Mutating a nanobody against a DUF4242 domain-containing protein

The target was a DUF4242 domain-containing protein from Gammaproteobacteria, possibly a single domain of it: MSYLVMERTFDEPMLDADLARMGERLGPCLQDHSVQWLRSYLSSDRRRMICTFQAPDAEAVRMAYRTAGYPFERVWQAMVLPTDAGLAPPTS

The starting nanobody, numbered sequentially along the chain like the target, was: QVQLQESGGGLVQAGGSLRLSCVASGRTISEDLMVWFRQAPGKERKFVAAILGDRPSYAESVKGRFTISRDNAKNTVHLQMNSLKPEDTAVYYCHSLAFRGMINYWGKGTQVTVSS

Co-folded model of the target and the binder:
């Protein structure tokens, strides 16, 4: 499993109704391709979104979005910094 | 198990009102995007209203007539439907989008029928 970043831009602001429709259509497609949606950052003007995932590879993410019928700009593999944040056990 | 249970549907005359409720169990829905969808016979399921935090949004066809609200203390979402029209006739589904993992939860639906 790898961490993936997806860049999206929108001609019209992404409203909560649009998020609802996207979640309905995209959620099953993400599951079908073993893609786990982690977090997204929606710009204050709602015209840009950065989405992050864990998935087998970038093609799994692209296929999930293509199957659901949603466009995207770019998908690339990433590492998370800081590494292991929140996963490291506390030292006693 | 996470469950969403709708109630409040029924038969009502045009111009009348109904209040739908959706009670969640198995998870707290206060952080979810809560949505009402509806599906008329032979039609695709369509967005009606959503609420995220305190911010509602509505399909154009229901603006000014329907009000979505949330009662976090009761883990419940409501849809107040006023000035009902025959075209509002559908099965109304409660939907929860849990942002972590983009997990969708669905209720079984409640029938709303608006006559004459």
């Amino acid at each position: 499993m790898s961490y993936l970043v997806m860049e999206r831009t929108f001609d019209e602001p992404m409203l909560d109704a649009d998020l609802a429709r996207m979640g309905e259509r995209l959620g099953p497609c993400l599951q079908d391709h073993s893609v786990q949606w982690l977090r997204s950052y929606l710009s204050s003007d709602r015209r840009r979104m950065i989405c992050t995932f864990q998935a087998p590879d970038a093609e799994a993410v692209r296929m999930a979005y293509r199957t659901a019928g949603y466009p995207f700009e770019r998908v690339w593999q990433a590492m998370v910094l800081p590494t292991d944040a929140g996963l490291a056990p506390p030292t006693s | 198990q996470v469950q969403l249970q709708e109630s409040g549907g029924g038969l009502v005359q045009a111009g009348g009102s109904l209040r739908l409720s959706c009670v969640a169990s198995g998870r707290t829905i206060s952080e979810d995007l809560m949505v009402w969808f509806r599906q008329a016979p032979g039609k695709e399921r369509k967005f009606v209203a959503a609420i995220l935090g305190d911010r509602p949004s509505y399909a154009e066809s229901v603006k000014g007539r329907f009000t979505i609200s949330r009662d976090n203390a009761k883990n419940t979402v409501h849809l107040q439907m006023n000035s009902l029209k025959p075209e509002d006739t559908a099965v109304y589904y409660c939907h929860s989008l849990a942002f972590r993992g983009m997990i969708n939860y669905w209720g079984k639906g409640t029938q709303v029928t608006v006559s004459s």

All structures and binding outcomes here came from computed models and their interface scores, not from measurement.

Step 1. M102Q and N104H altered CDR3 of the starting design, the first parent sequence. M102 had rested against target G23, L26, L30 and W37, and N104 had hydrogen-bonded to the backbone of target G23. Predicted affinity decreased. The variant could not be placed reliably, perhaps because polar glutamine suited that hydrophobic patch poorly.

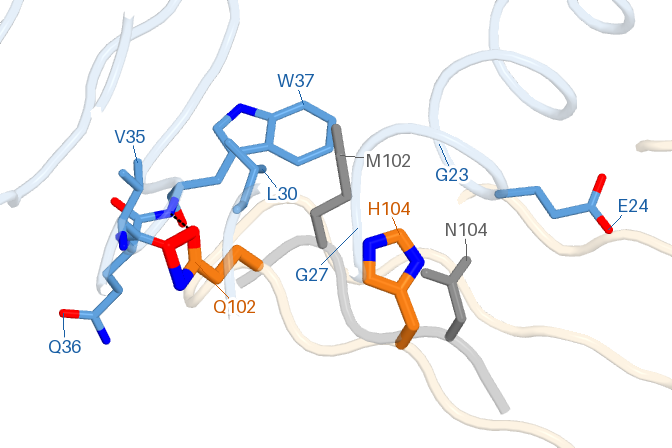
M102Q and N104H near target G23, E24, L30 and W37, with old side chains gray, new ones orange and target residues blue. Dashes in these pictures mark polar contacts in a single prediction; only those that persist from model to model count as bonds in the text.

Step 2. L52I changed a CDR2 residue lying against target D16, and G101Y a CDR3 residue grazing target W37. The pair was predicted to be harmful. No dependable binding mode emerged; replacing flexible glycine with a large ring may have disturbed the loop.

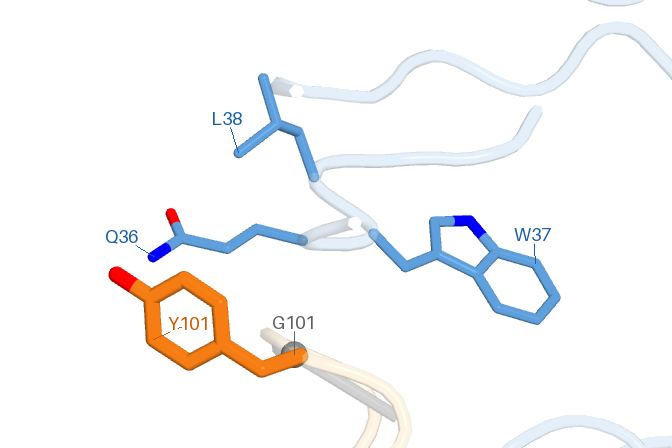
G101Y beside target Q36, W37 and L38.

Step 3. L33I, in CDR1, replaced a leucine touching target L19 and A20, while M102R replaced the methionine on the hydrophobic patch. Predicted affinity was lower, and the binder's position became uncertain. Burying a charge among nonpolar side chains would probably have been costly.

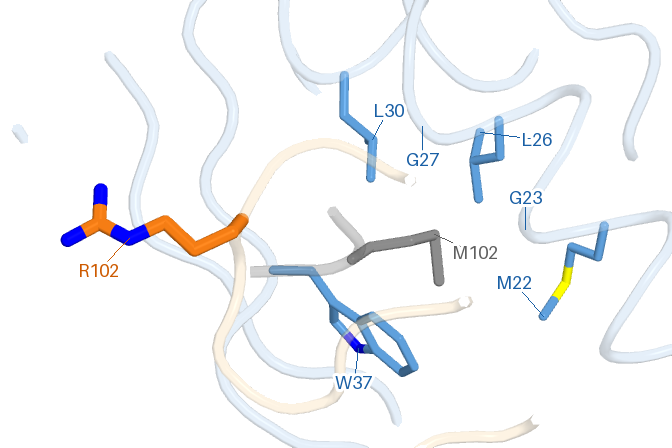
M102R, laid onto the parent pose, near target L26, L30 and W37.

Step 4. S57F in CDR2 and R100K in CDR3 changed residues that only brushed the target, at D16 and A17 and at W37 respectively. Predicted affinity decreased, and no trustworthy complex was obtained. Since R100K conserved the charge, the bulk of F57 seemed the likelier cause.

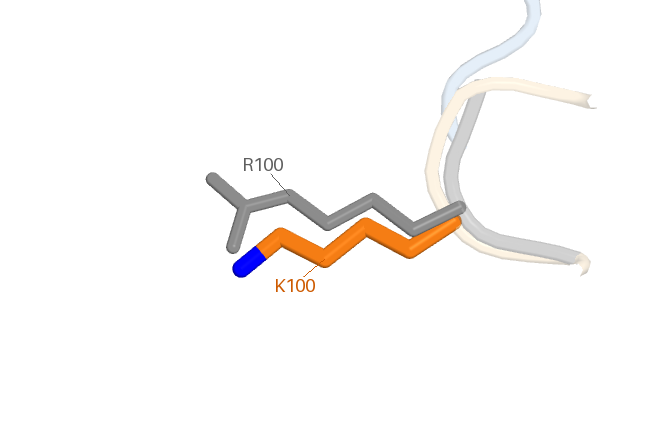
R100K, laid onto the parent pose, with no target residue close enough to draw.

Step 5. D54G removed a CDR2 side chain with no lasting target contact, and M102L replaced the methionine against target G23, L26, L30 and W37. Predicted affinity increased greatly, and this became the parent sequence. L102 kept those contacts and added target G27, although framework F37 lost target E24 and F47 lost target A20. Branched leucine may have fitted the helix surface more snugly, but G54 could also have helped by relaxing CDR2.

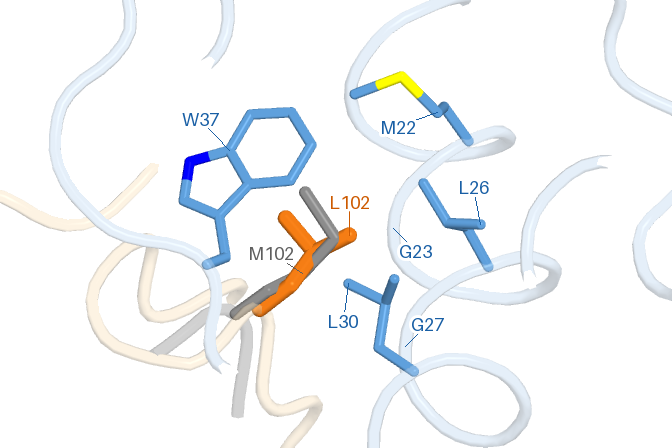
M102L against target G23, L26, G27, L30 and W37.

Step 6. L33G removed the side chain now touching target D16, L19 and A20, and L102F enlarged the residue on the hydrophobic patch. Together they were predicted to be harmful. The binder shifted: G33 made no steady contact, and F102 moved to target Q31, S34, V35 and Q36. New contacts, including a hydrogen bond from S57 to target D16, apparently did not compensate for the vacated sites.

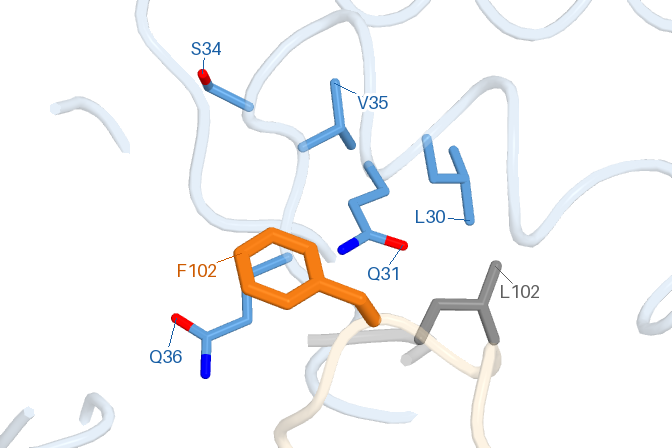
L102F near target Q31, S34, V35 and Q36, with the old binder laid onto the new pose.

Step 7. A50G trimmed a CDR2 residue at the edge of target D16, and N104T replaced the asparagine bonded to the backbone of target G23. Predicted affinity was higher, so both mutations entered the parent sequence. T104 lay against target G23 and E24 and hydrogen-bonded to E24, while G50 remained marginal. Binder F37 gained target A20, and F47 and S57 engaged target D16, the serine by a hydrogen bond. These gains probably outweighed losing the R45 salt bridge to target E24 and the L97 contact with target G23.

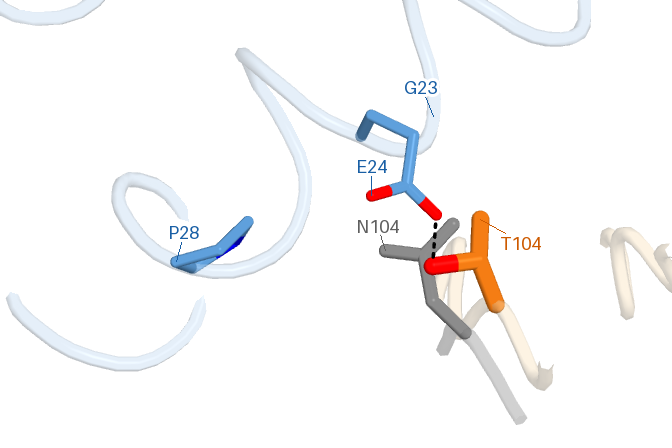
N104T beside target G23, E24 and P28.

Step 8. G50K and R55H both changed CDR2. G50 had skimmed target D16, and R55 had formed a salt bridge with it while sitting near the like charge of target R46. Predicted affinity decreased sharply, with no reliable placement. Lysine may have lacked room at position 50, despite the acidic neighbour.

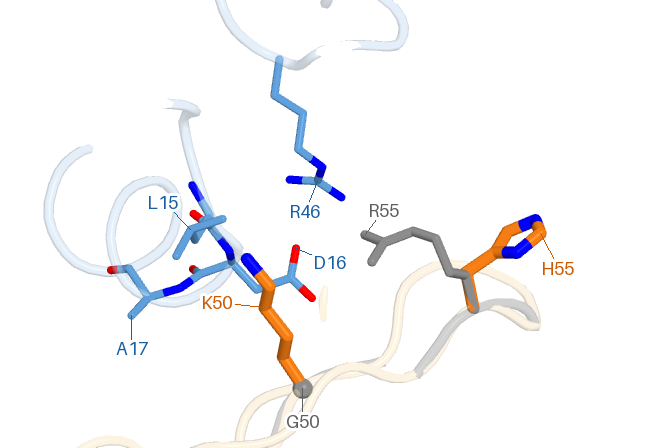
G50K and R55H, laid onto the parent pose, near target D16, A17 and R46.

Step 9. R55S removed the same arginine, and T104R replaced the threonine bonded to target E24. The pair was predicted to be harmless, with affinity about unchanged, and the parent sequence stayed. S55 only grazed target D16, but R104 formed a salt bridge with target E24, bonded to the G23 backbone and reached G27 and P28. Binder H95 lost target A20 and E24, and L97 exchanged target L19 for G23. Gains and losses seemingly cancelled.

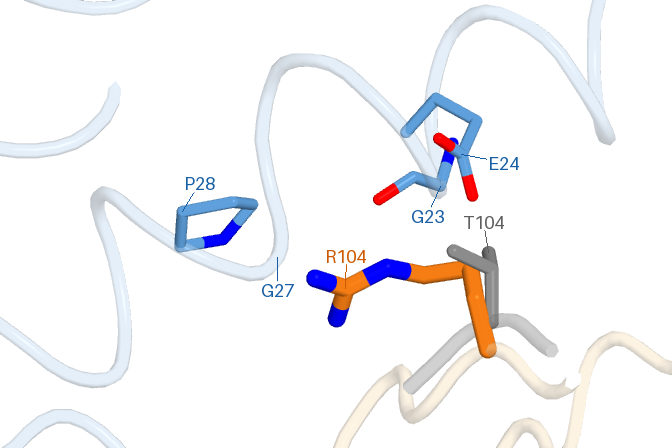
T104R beside target G23, E24, G27 and P28.

Step 10. R55N again replaced the partner of target D16, while F99E changed a CDR3 residue lightly touching target W37 and L38. Predicted affinity was much lower, and the complex could not be modelled with confidence. As the salt bridge had seemed expendable in step 9, suspicion fell on placing a charge beside nonpolar residues.

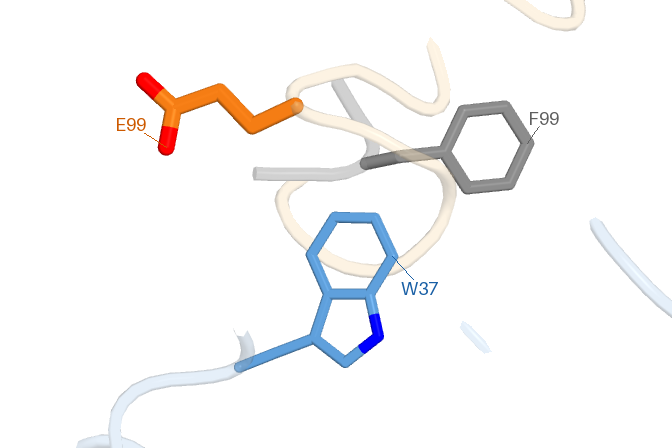
F99E next to target W37.

Step 11. I51H changed a CDR2 residue grazing target D16, and A98S a CDR3 residue without steady contact. These mutations were predicted to be helpful and joined the parent sequence. Neither made a new contact, and G101 lost a backbone hydrogen bond to target W37, so the contacts did not explain the gain.

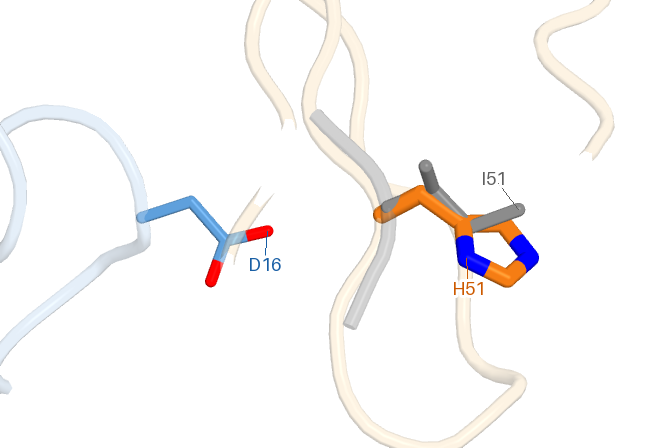
I51H near target D16.

Step 12. R100F and G101L changed the CDR3 tip, where R100 had made no lasting contact and G101 had brushed target W37. Predicted affinity decreased markedly. F100 skimmed target W37 and L101 met target Q36, but L97 lost target L19. The loop may have needed glycine's backbone freedom more than extra hydrophobic surface.

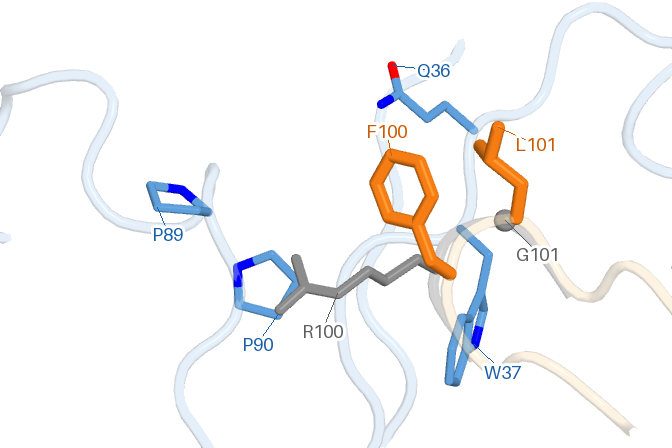
R100F and G101L near target Q36, W37, P89 and P90.

Step 13. G101A was combined with L102F, replacing the glycine near target W37 and the leucine covering target M22, G23, L26, G27, L30 and W37. Predicted affinity was lower. F102 touched the same residues and A101 made no steady contact, so the contacts explained little; loop strain or a poorer fit of the ring was possible.

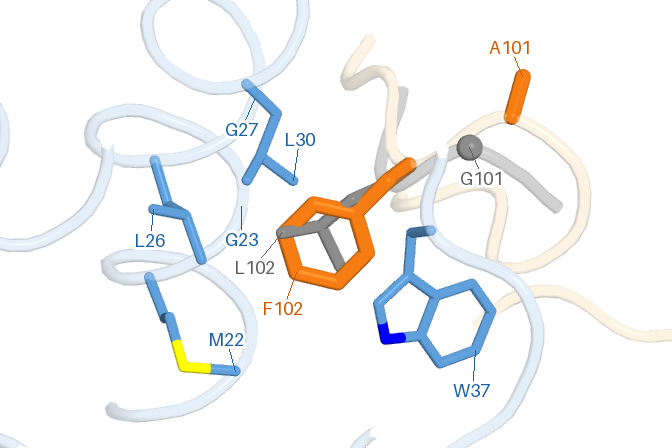
L102F and G101A near target M22, L26, L30 and W37.

Step 14. L102M restored methionine on the hydrophobic patch, and T104S shortened the residue bonded to target E24. The combination was predicted to be very harmful. M102 missed target M22, L26 and G27, while S104 bonded only to the backbone of target E24. H95 also lost its bond to target E24, and L97 lost target L19. Both the packing and the polar anchoring appeared to weaken.

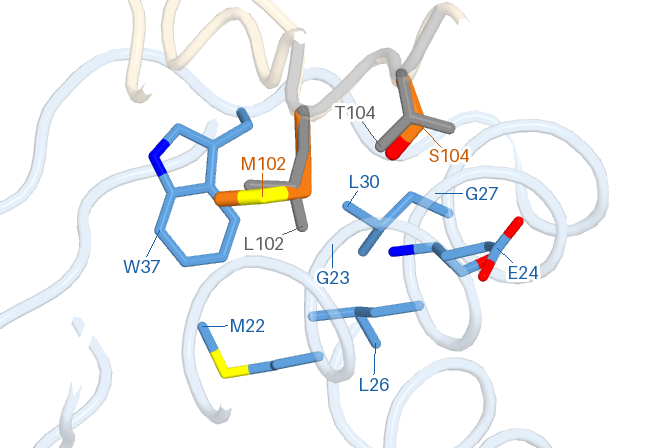
L102M and T104S near target G23, E24, L26, L30 and W37.

Step 15. L52M replaced a residue now only grazing target D16, L19 and R46, and T104F replaced the threonine on target G23 and E24. Predicted affinity decreased. M52 settled against target L19, and F104 against target G23, E24 and P28, but neither F104 nor H95 hydrogen-bonded to E24. H95 also left target A20, and L97 left target L19. Nonpolar contact was probably a poor substitute for satisfying the carboxylate.

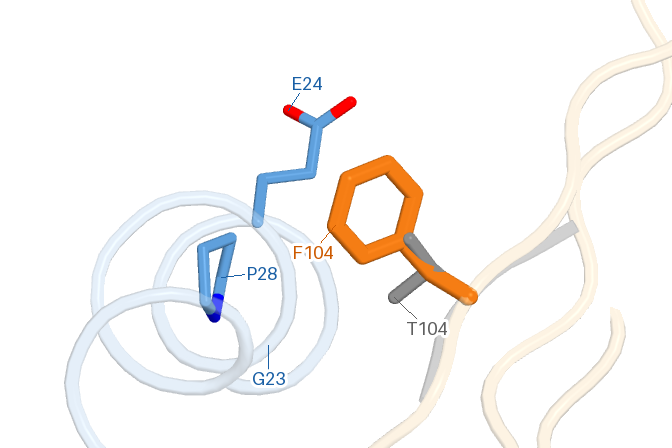
T104F beside target G23, E24 and P28.

Step 16. L33I and L102F replaced the leucine on target D16, L19 and A20 and the leucine on the hydrophobic patch. Predicted affinity was far lower, with no dependable binding mode. As in step 3, isoleucine's branch near the backbone may have fitted poorly at position 33, though it was never tested alone.

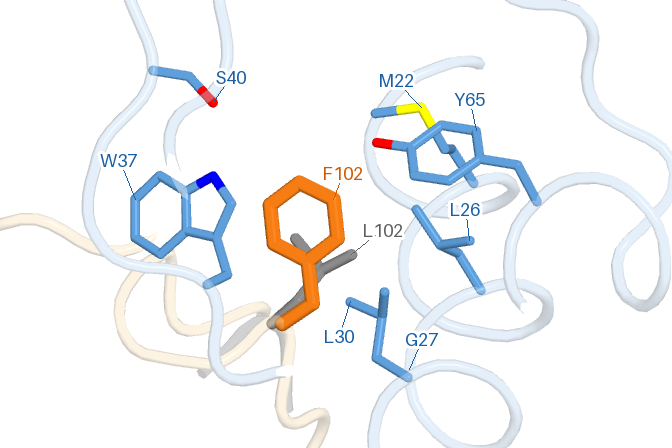
L102F near target M22, L26, L30 and W37.

Step 17. L102F was next paired with T104S, changing the residues on the hydrophobic patch and on target E24. This was predicted to be harmful. F102 kept most of the patch but lost target G27, S104 bonded to the backbone of target E24, and H95 lost its bond to that glutamate. The echo of step 14 suggested that threonine's methyl group helped organize this polar site.

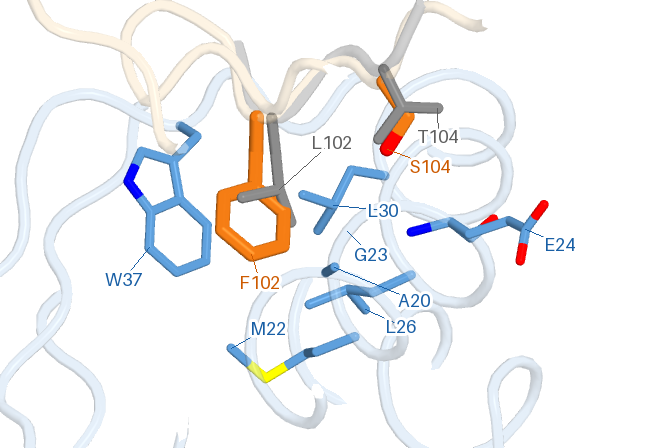
L102F and T104S near target G23, E24, L26, L30 and W37.

Step 18. R100V changed a residue without steady contact, and L102D replaced the leucine covering the hydrophobic patch. Predicted affinity decreased steeply, and the binder had no reliable position. A short, charged side chain probably could neither fill the patch nor tolerate burial there.

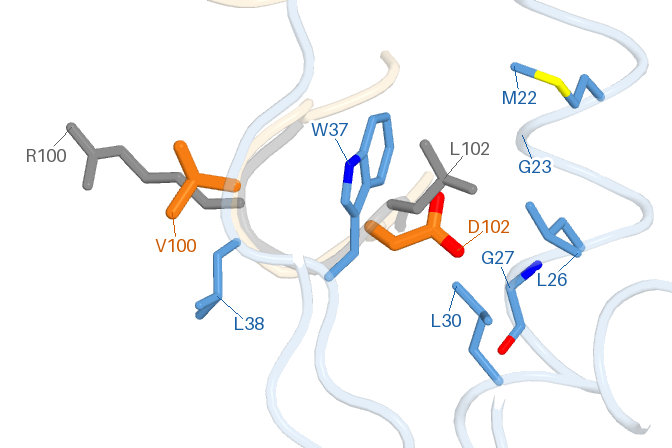
L102D and R100V near target L26, L30, W37 and L38.

Step 19. E31F changed a CDR1 residue with no lasting contact, and G50W replaced the glycine skimming target D16. Predicted affinity was much lower. No credible complex emerged, which, as in step 8, suggested little room at position 50.

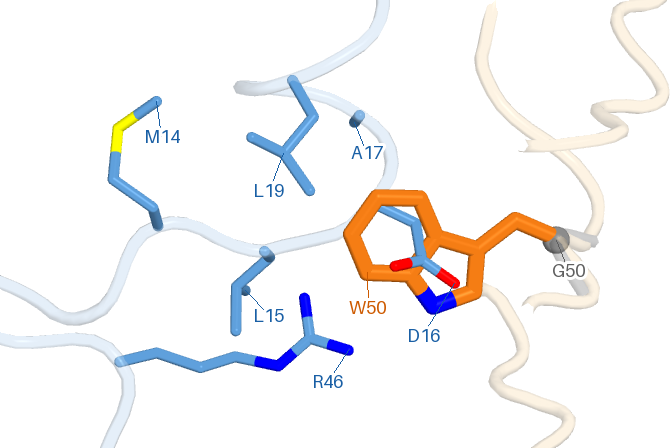
G50W, laid onto the parent pose, near target D16, A17 and L19.

The best design was the step 11 sequence, carrying A50G, I51H, D54G, A98S, M102L and N104T. It had a confidently modelled interface and far higher predicted affinity than the start: QVQLQESGGGLVQAGGSLRLSCVASGRTISEDLMVWFRQAPGKERKFVAGHLGGRPSYAESVKGRFTISRDNAKNTVHLQMNSLKPEDTAVYYCHSLSFRGLITYWGKGTQVTVSS

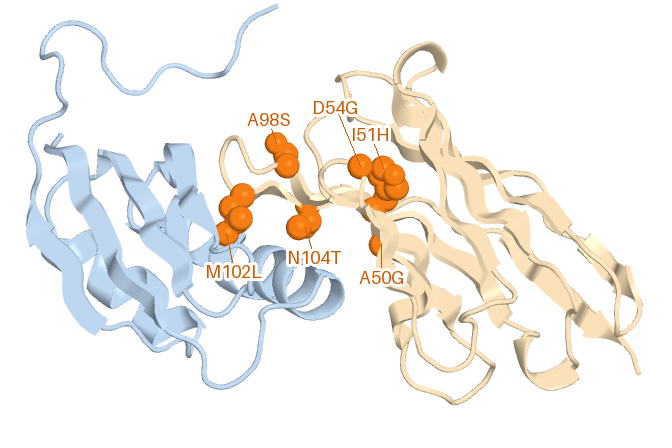
The final complex, with the target pale blue, the binder pale orange and side chains differing from the start as orange spheres.

Because mutations came in pairs, individual preferences remained inferences. The predictions favored a binder lying along the target helix from D16 to L30, with leucine at binder position 102 covering target M22, G23, L26, G27, L30 and W37. They also favored hydrogen-bond donors around target E24, supplied by binder H95, T104 and W106; arginine at 104 was tolerated alongside R55S. Binder L33, F37, F47 and L97 provided nonpolar cover for the stretch around target A17, L19 and A20, while S57 bonded to target D16 and F99 made a backbone hydrogen bond to target W37.

The predictions favored keeping position 50 small, 101 glycine, and 33 leucine. They disfavored variants with polar, charged or aromatic residues at 102, serine or phenylalanine at 104, glutamate at 99, or bulk at 50 and 57.